How does a binder grip a β-sheet face where oily side chains mingle with small polar ones and charges line the rim? It must cover the nonpolar surface without crowding it or stranding polar groups. The target here is a Spirochaetota protein containing the N-terminal domain of the ATP synthase F1 delta/epsilon subunit, and the binder is a nanobody. All structures and binding outcomes are computer predictions, not measurements.

Target: MNEFRLVISSCLQIVYEGNVNYCGITTPDGSLGIEAHHEPFFALLREKSEIILKSGSNTRTIQAASGFLSFNENSCLIAAEVL

Starting nanobody: QVKLQESGGGLVQPGGSLRLSCASSVPIFSIAIVGWYRQAPGKQRELVAGIAPDGNPEYADSVKGRFTISRDDAKNTVFLQMNSLTTEDTAVYYCNAVTYVNGKVNNYWGQGTQVTVSS

Structure prediction before any mutation:
């Protein structure tokens, strides 16, 4: 499968939950994209950066003030403060 | 109900060290993204360090090499060892844990512990 589970959490809300084929973030070291079956990965989100996600032909951008991304076992959790 | 409680803050001289603790009433840290944040008076809360469920840590550039995050699952506690402190580290430090279990997200915050670096 070319999809992975993505959950983006802000405060007490799920801002996004679904299967995606791509999630792009910006870290202090630069931008990177995550696709299905990526190796385990943990990163900081750069302050006031964009989270870009793609599901099929749909692209969505979420503005993040700060946060963390954890990817493991084809699942991605982003714990962020979204704007 | 899950509660997070920070401790270990206090007054310290520049160049000194403190170790902060974040204790959880329920054993959640092995399935959580756990973060330390800080907020100085009149400033935005900023991210300091985090630890993934698998134990992998990450640090803000401002604290790399000086701070170490760690976790003791037997004690349901996450630690922040802070070395080489400067006055710029003065802030209230908050522990945060985010879990996603059975389709439900939970976001827990402690009440904070004051760290003051002053000569």
């Amino acid at each position: 499968m070319n999809e992975f589970r993505l959950v983006i959490s802000s405060c007490l809300q799920i801002v996004y939950e679904g299967n995606v084929n791509y999630c792009g973030i910006t870290t202090p070291d630069g931008s990177l994209g995550i696709e299905a079956h990526h190796e385990p990965f943990f990163a900081l989100l750069r302050e006031k950066s964009e989270i870009i996600l793609k599901s099929g032909s749909n692209t969505r951008t979420i503005q993040a003030a700060s946060g963390f991304l954890s990817f493991n076992e084809n699942s991605c959790l982003i714990a962020a403060e979204v704007l | 109900q899950v509660k997070l409680q920070e401790s270990g803050g206090g007054l310290v001289q520049p160049g000194g060290s403190l170790r902060l603790s974040c204790a959880s009433s329920v054993p959640i840290f092995s399935i959580a993204i756990v973060g330390w944040y800080r907020q100085a008076p009149g400033k935005q809360r900023e991210l300091v360090a985090g630890i993934a469920p698998d134990g992998n840590p990450e640090y803000a550039d401002s604290v790399k090499g000086r701070f170490t995050i760690s976790r003791d699952d037997a004690k349901n506690t996450v630690f922040l060892q802070m070395n080489s402190l400067t006055t710029e580290d003065t802030a209230v430090y908050y522990c945060n844990a985010v879990t996603y279990v059975n389709g439900k997200v939970n976001n827990y915050w402690g009440q904070g512990t004051q760290v003051t670096v002053s000569s």

Numbering runs sequentially along each chain rather than by an antibody scheme. At the outset, binder Ile33, Leu47 and Val98 cover a patch that includes target Phe42, Leu44, Phe68, Leu77 and Ala79, while binder Arg45 forms a salt bridge with target Glu81. Each candidate alters the baseline, the best nanobody so far.

## Candidate 1

The pair p.Val98Gly + p.Gly103Gln is expected to weaken the complex greatly. In the baseline's CDR3, Val98 rests on target Leu77 and Ala79, and Gly103 grazes target Glu17. No reliable pose emerges, but removing valine's side chain plausibly leaves a nonpolar gap.

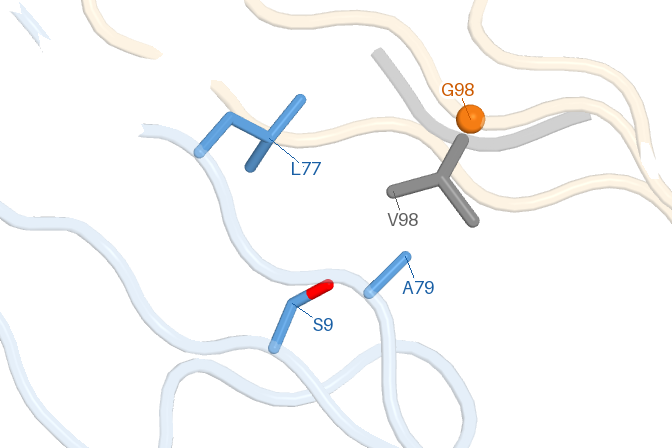
The p.Val98Gly substitution, old residue gray and new orange, with target Ser9, Leu77 and Ala79 in blue. Each close-up shows one of several predicted models, with close polar atoms joined by dashes; the text goes by what most predictions agree on, which may be fewer bonds.

## Candidate 2

After p.Asn56Trp + p.Pro57Trp, the nanobody is predicted to bind far more loosely. Both original CDR2 residues meet target Phe42, the proline only faintly. The new arrangement is uncertain; two adjacent indole rings may be too bulky.

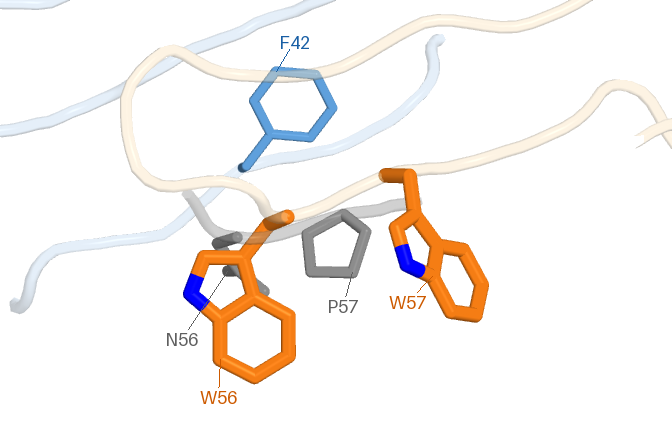
The p.Asn56Trp + p.Pro57Trp substitutions beside target Phe42.

## Candidate 3

Consider p.Gly50Ile + p.Tyr59Val: predicted affinity falls sharply. In CDR2, Gly50 brushes target Phe42 and Phe68, and Tyr59 brushes target Leu44. The candidate cannot be placed dependably, perhaps because isoleucine needs room that glycine does not.

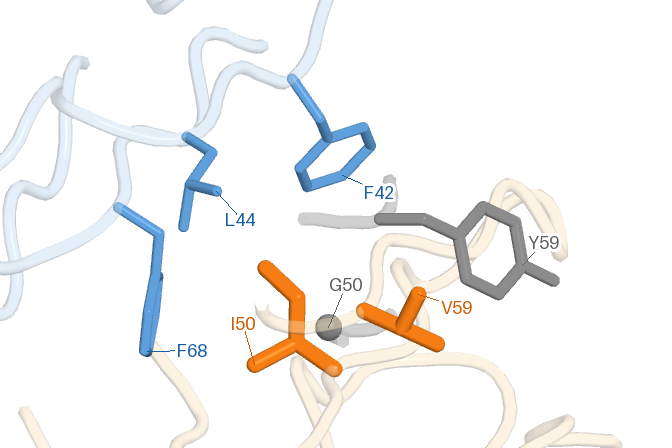
The p.Gly50Ile + p.Tyr59Val substitutions near target Phe42, Leu44 and Phe68.

## Candidate 4

The computed outcome of p.Asp54Glu + p.Gly103Ala is a loss in binding. The longer CDR2 acid trades a glancing contact with target Pro40 for one with Asn72, and Ala103 has no lasting partner. Binder Ile33 also slips off target Ala79, and binder Tyr100 stops packing against target Glu17, with no firm contact to compensate.

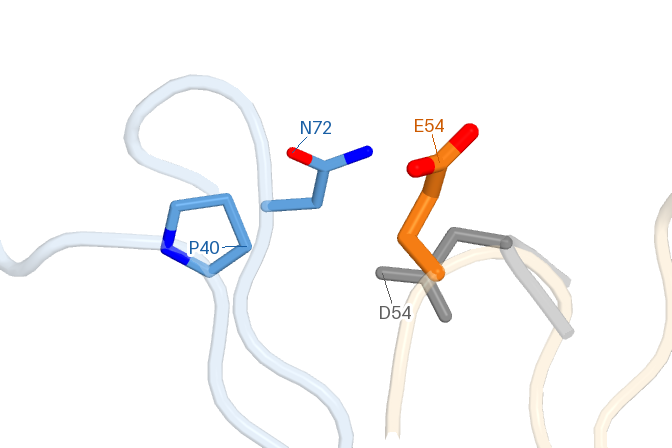
The p.Asp54Glu substitution near target Pro40 and Asn72.

## Candidate 5

The pair p.Gly50Ile + p.Val105Leu is expected to weaken the complex severely. Val105 in CDR3 normally lies against target Ile14, but no convincing pose shows what leucine does. Isoleucine at binder position 50, shared with candidate 3, is the likelier cause.

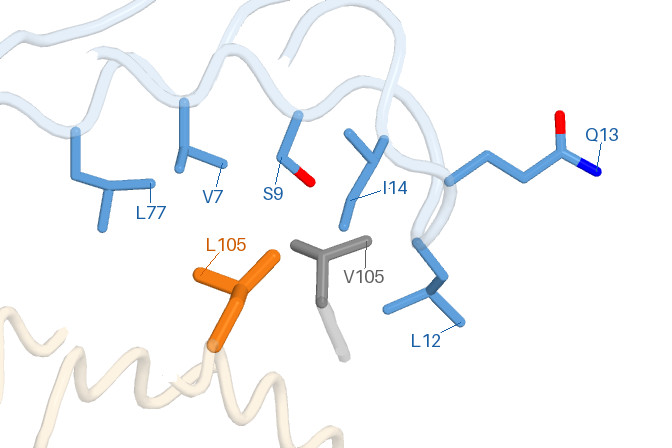
The p.Val105Leu substitution near target Val7, Ser9, Ile14 and Leu77.

## Candidate 6

After p.Pro53Leu + p.Asn56Met, the nanobody is predicted to bind more loosely. In CDR2, Met56 adds target Phe41 to the existing Phe42 contact, while Leu53 loses proline's light touch on target Ser70. Binder Val105 gains target Leu77, but binder Ile33 leaves target Ala79, and binder Tyr100 loses its packing and hydrogen bond with target Glu17. These distant losses may outweigh the gains.

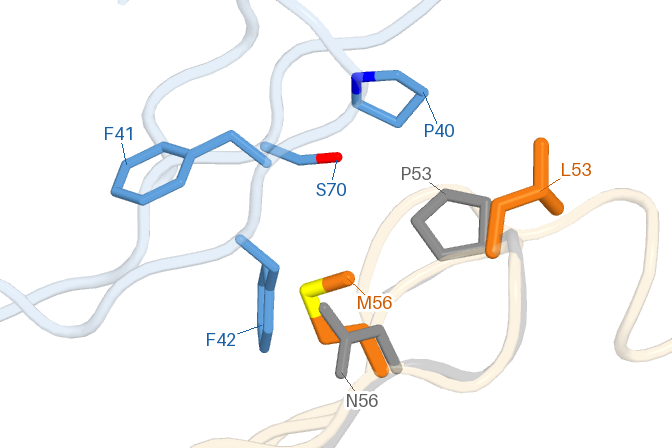
The p.Pro53Leu + p.Asn56Met substitutions near target Phe41, Phe42 and Ser70.

## Candidate 7

With p.Gly50Pro + p.Tyr100Lys, predicted affinity drops steeply. Tyr100 in CDR3 covers target Val7, Glu17 and Leu77 and hydrogen-bonds to that glutamate. The new pose is unresolved, but lysine lacks the broad ring, and proline could distort the backbone.

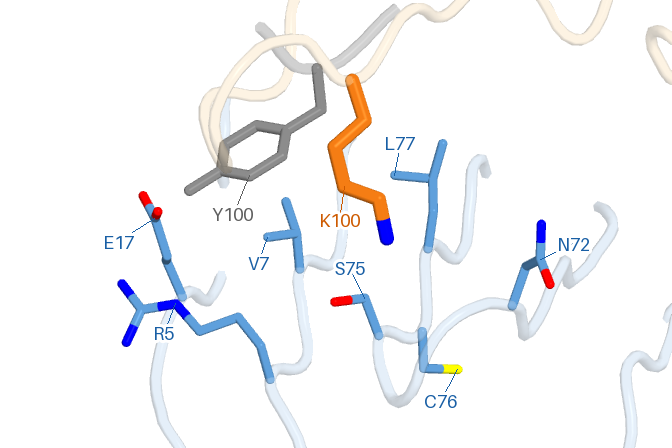
The p.Tyr100Lys substitution near target Val7, Glu17 and Leu77.

## Candidate 8

For p.Glu58Lys + p.Gly103Tyr, the modelled outcome is improved binding. Lys58 in CDR2 keeps target Phe42 and Leu44, probably through its hydrocarbon stem, but gives up Ala43. Tyr103 leans on target Arg5, where glycine only grazed Glu17.

Binder Tyr100 shifts its packing from target Glu17 to Arg5, binder Val105 reaches target Val7, and binder Asn107 hydrogen-bonds to target Ser9. Either substitution could drive the gain, and both enter the baseline.

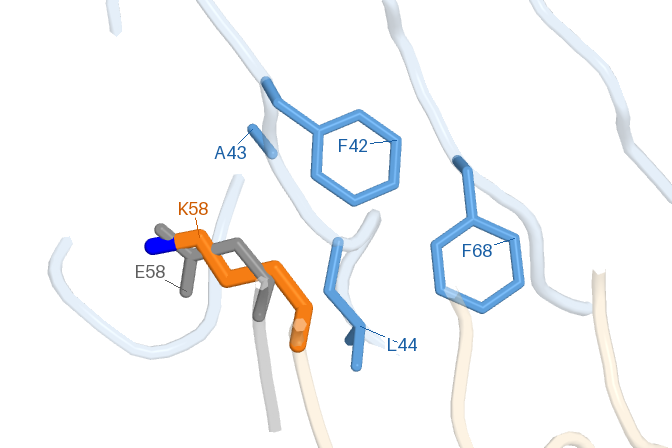
The p.Glu58Lys substitution beside target Phe42, Ala43, Leu44 and Phe68.

## Candidate 9

The pair p.Gly50Ser + p.Lys58Arg is expected to weaken the complex greatly, and yields no trustworthy pose. Even serine may crowd target Phe42 and Phe68, although arginine could also fit lysine's place on target Phe42 and Leu44 poorly.

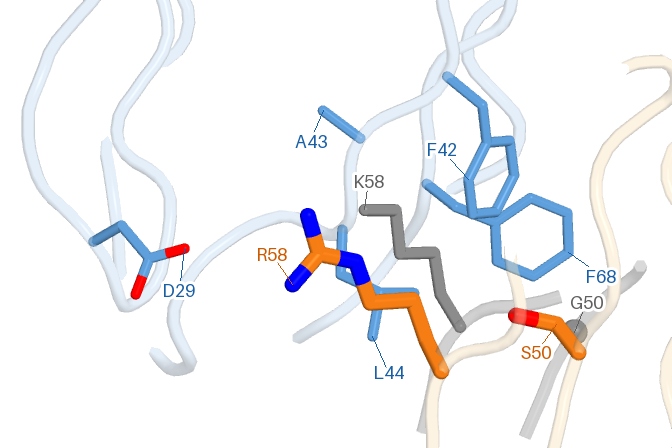
The p.Gly50Ser + p.Lys58Arg substitutions near target Phe42, Leu44 and Phe68.

## Candidate 10

After p.Ile33Met + p.Asn107Trp, the nanobody is predicted to bind more tightly. Trp107 in CDR3 preserves asparagine's hydrogen bonds to target Ser9 and the Ser10 backbone, and extends its packing from Cys11 to both serines, Ala79 and Ala80. An indole seems well suited to these small residues, offering a broad face and a hydrogen-bond donor. Met33 in CDR1 keeps target Phe42 and Phe68 but releases Ser70, Leu77 and Ala79.

Elsewhere, binder Val98 moves from target Leu77 to Phe68. In the framework, binder Asp61 meets target Pro28, and binder Lys64 forms a salt bridge with target Asp29. Both substitutions are kept, their contributions unseparated.

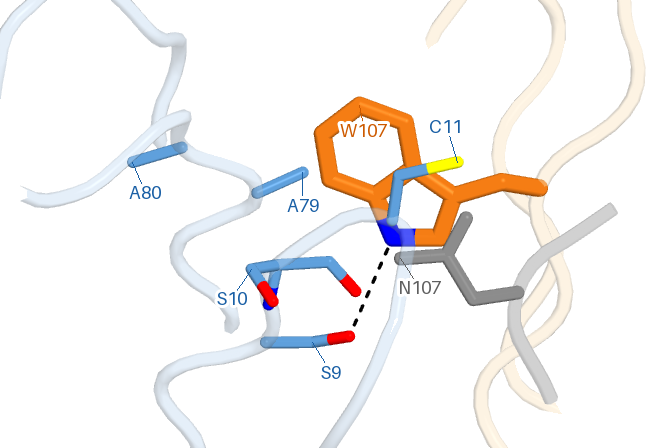
The p.Asn107Trp substitution against target Ser9, Ser10, Cys11, Ala79 and Ala80.

## Candidate 11

Consider p.Ala32Asn + p.Ala52Ile: predicted affinity rises. Asn32 in CDR1 loses alanine's faint contact with target Leu77, while Ile52 in CDR2 stays on target Phe42. Isoleucine may cover that ring more fully, but the contacts alone do not explain the gain. This candidate becomes the baseline.

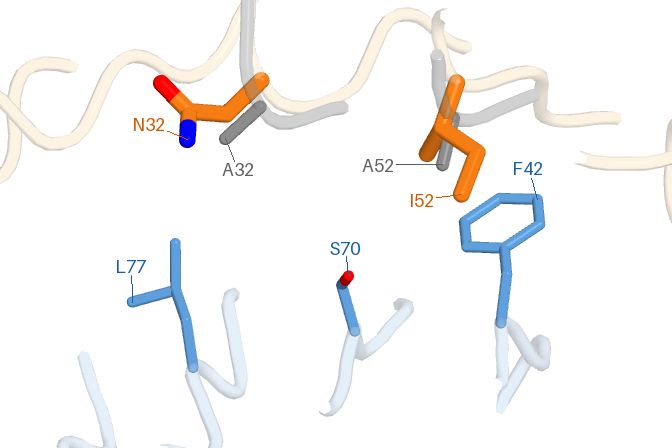
The p.Ala32Asn + p.Ala52Ile substitutions near target Phe42, Ser70 and Leu77.

## Candidate 12

The computed outcome of p.Val105Ile + p.Trp107Phe is a large loss in binding, with no credible pose. Baseline Val105 sits on target Ser9, Ile14 and Leu77, where isoleucine adds bulk. Phenylalanine is smaller than tryptophan and has no side-chain donor for the target's serines, which may matter more.

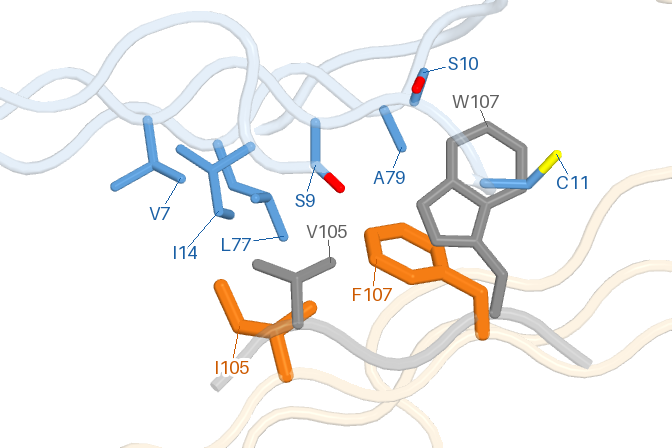
The p.Val105Ile + p.Trp107Phe substitutions laid onto the baseline pose, near target Ser9, Ser10, Cys11, Ile14 and Leu77.

## Candidate 13

The pair p.Gly35Glu + p.Tyr100Phe is expected to weaken the complex drastically. Gly35 in CDR1 skims target Phe68, and Tyr100 now rests on target Leu77. The pose is undetermined, but forcing a charge against a nonpolar ring seems costlier than removing a hydroxyl.

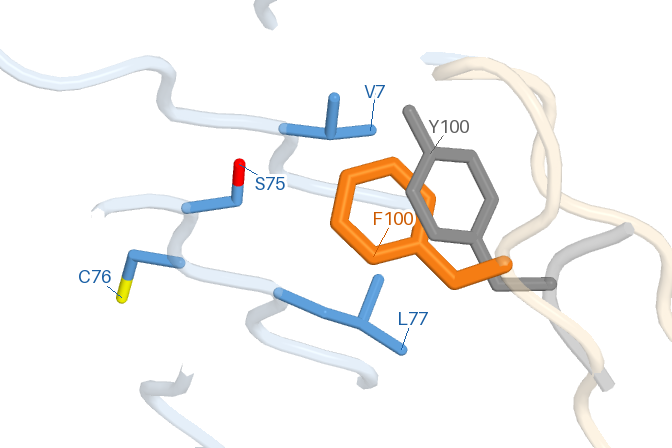
The p.Tyr100Phe substitution near target Val7, Ser75, Cys76 and Leu77.

## Candidate 14

After p.Met33Ile + p.Val105Ile, the nanobody is predicted to bind more loosely. Baseline Met33 by now spans target Phe42, Phe68, Leu69, Ser70 and Leu77; the shorter, branched isoleucine misses both leucines. Ile105 adds target Val7, but binder Leu47 trades its backbone hydrogen bond with target Ser66 for packing. Binder Asp61 and Val98 lose target Pro28 and Phe68, respectively.

Methionine's flexible reach may suit this baseline better. Since a pose survives with Ile105, suspicion in candidate 12 falls mainly on p.Trp107Phe.

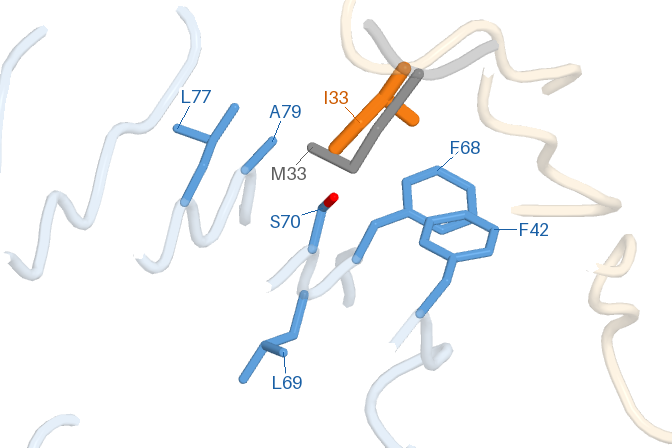
The p.Met33Ile substitution near target Phe42, Phe68, Leu69, Ser70 and Leu77.

## Candidate 15

With p.Gly50Val + p.Trp107Val, predicted affinity falls a long way, and no dependable pose is found. Valine may be too large where Gly50 brushes target Phe42, Leu44 and Phe68, and too small to replace the indole over target Ser9 to Cys11.

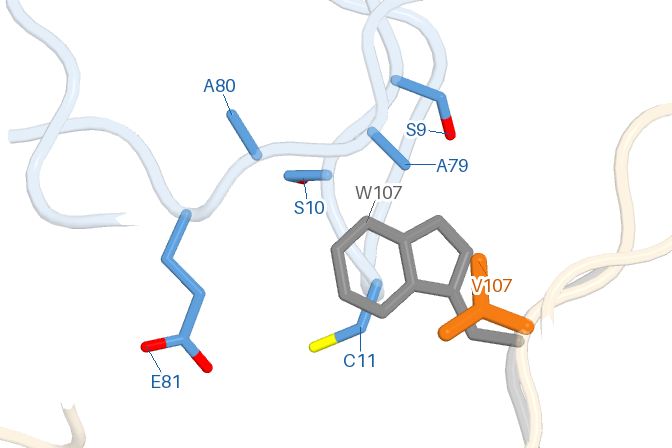
The p.Trp107Val substitution laid onto the baseline pose, near target Ser9, Ser10, Cys11, Ala79 and Ala80.

## Candidate 16

For p.Gly50Ser + p.Lys58Arg on the present baseline, the modelled outcome is a large loss in binding. Lys58 now packs only against target Phe42, and the candidate again lacks a reliable pose. Every replacement of Gly50 accompanies such a collapse, suggesting a need for glycine's size or flexibility, though none is tested alone.

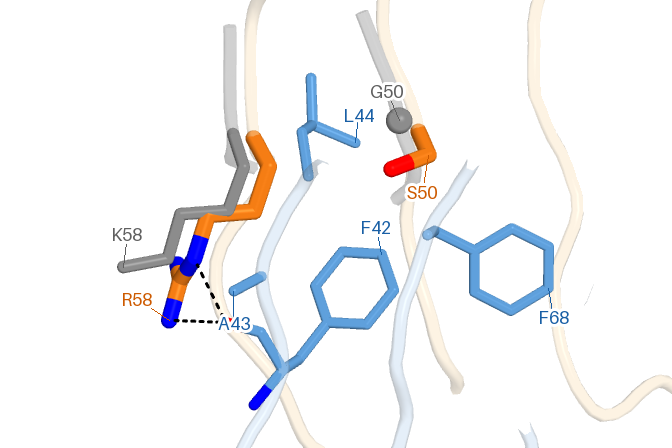
The p.Gly50Ser + p.Lys58Arg substitutions near target Phe42, Ala43, Leu44 and Phe68.

## What the target wants

The best design is candidate 11, which carries p.Ala32Asn + p.Ile33Met + p.Ala52Ile + p.Glu58Lys + p.Gly103Tyr + p.Asn107Trp. It is predicted to bind far better than the starting nanobody, with a confidently modelled interface.

Final nanobody: QVKLQESGGGLVQPGGSLRLSCASSVPIFSINMVGWYRQAPGKQRELVAGIIPDGNPKYADSVKGRFTISRDDAKNTVFLQMNSLTTEDTAVYYCNAVTYVNYKVNWYWGQGTQVTVSS

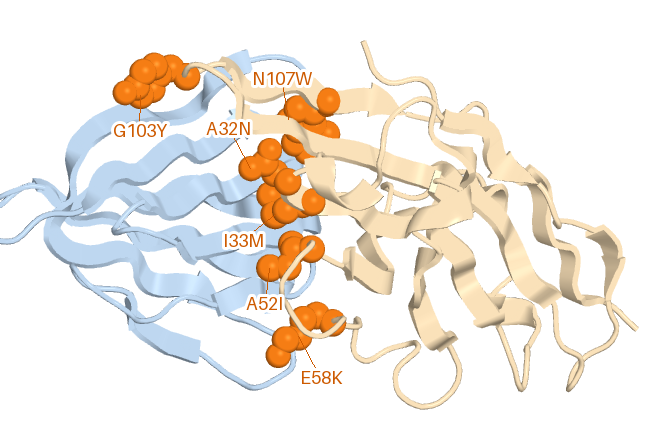
The final complex, target pale blue and binder pale orange, with side chains that differ from the start as orange spheres.

The predictions favor hydrocarbon over the target's nonpolar center. Binder Met33, Ile52 and the stem of Lys58 share target Phe42, while binder Met33, Leu47 and Val98 cover target Phe68. Binder Tyr100 and Val105 meet target Leu77. Over target Ser9 to Cys11, Ala79 and Ala80, the favored partner is a broad ring that can hydrogen-bond, as binder Trp107 does.

At the rim, the model pairs framework charges: binder Arg45 with target Glu81, binder Asp61 with target Arg46, and binder Lys64 with target Asp29. None is varied here, nor is binder Glu46, which sits near the like charge of target Glu47.

Because all substitutions come in pairs, individual preferences remain inferences. The predictions argue for keeping glycine at binder position 50 and probably 35, and against stripping Val98, shrinking Trp107 or loading positions 56 and 57 with bulky rings.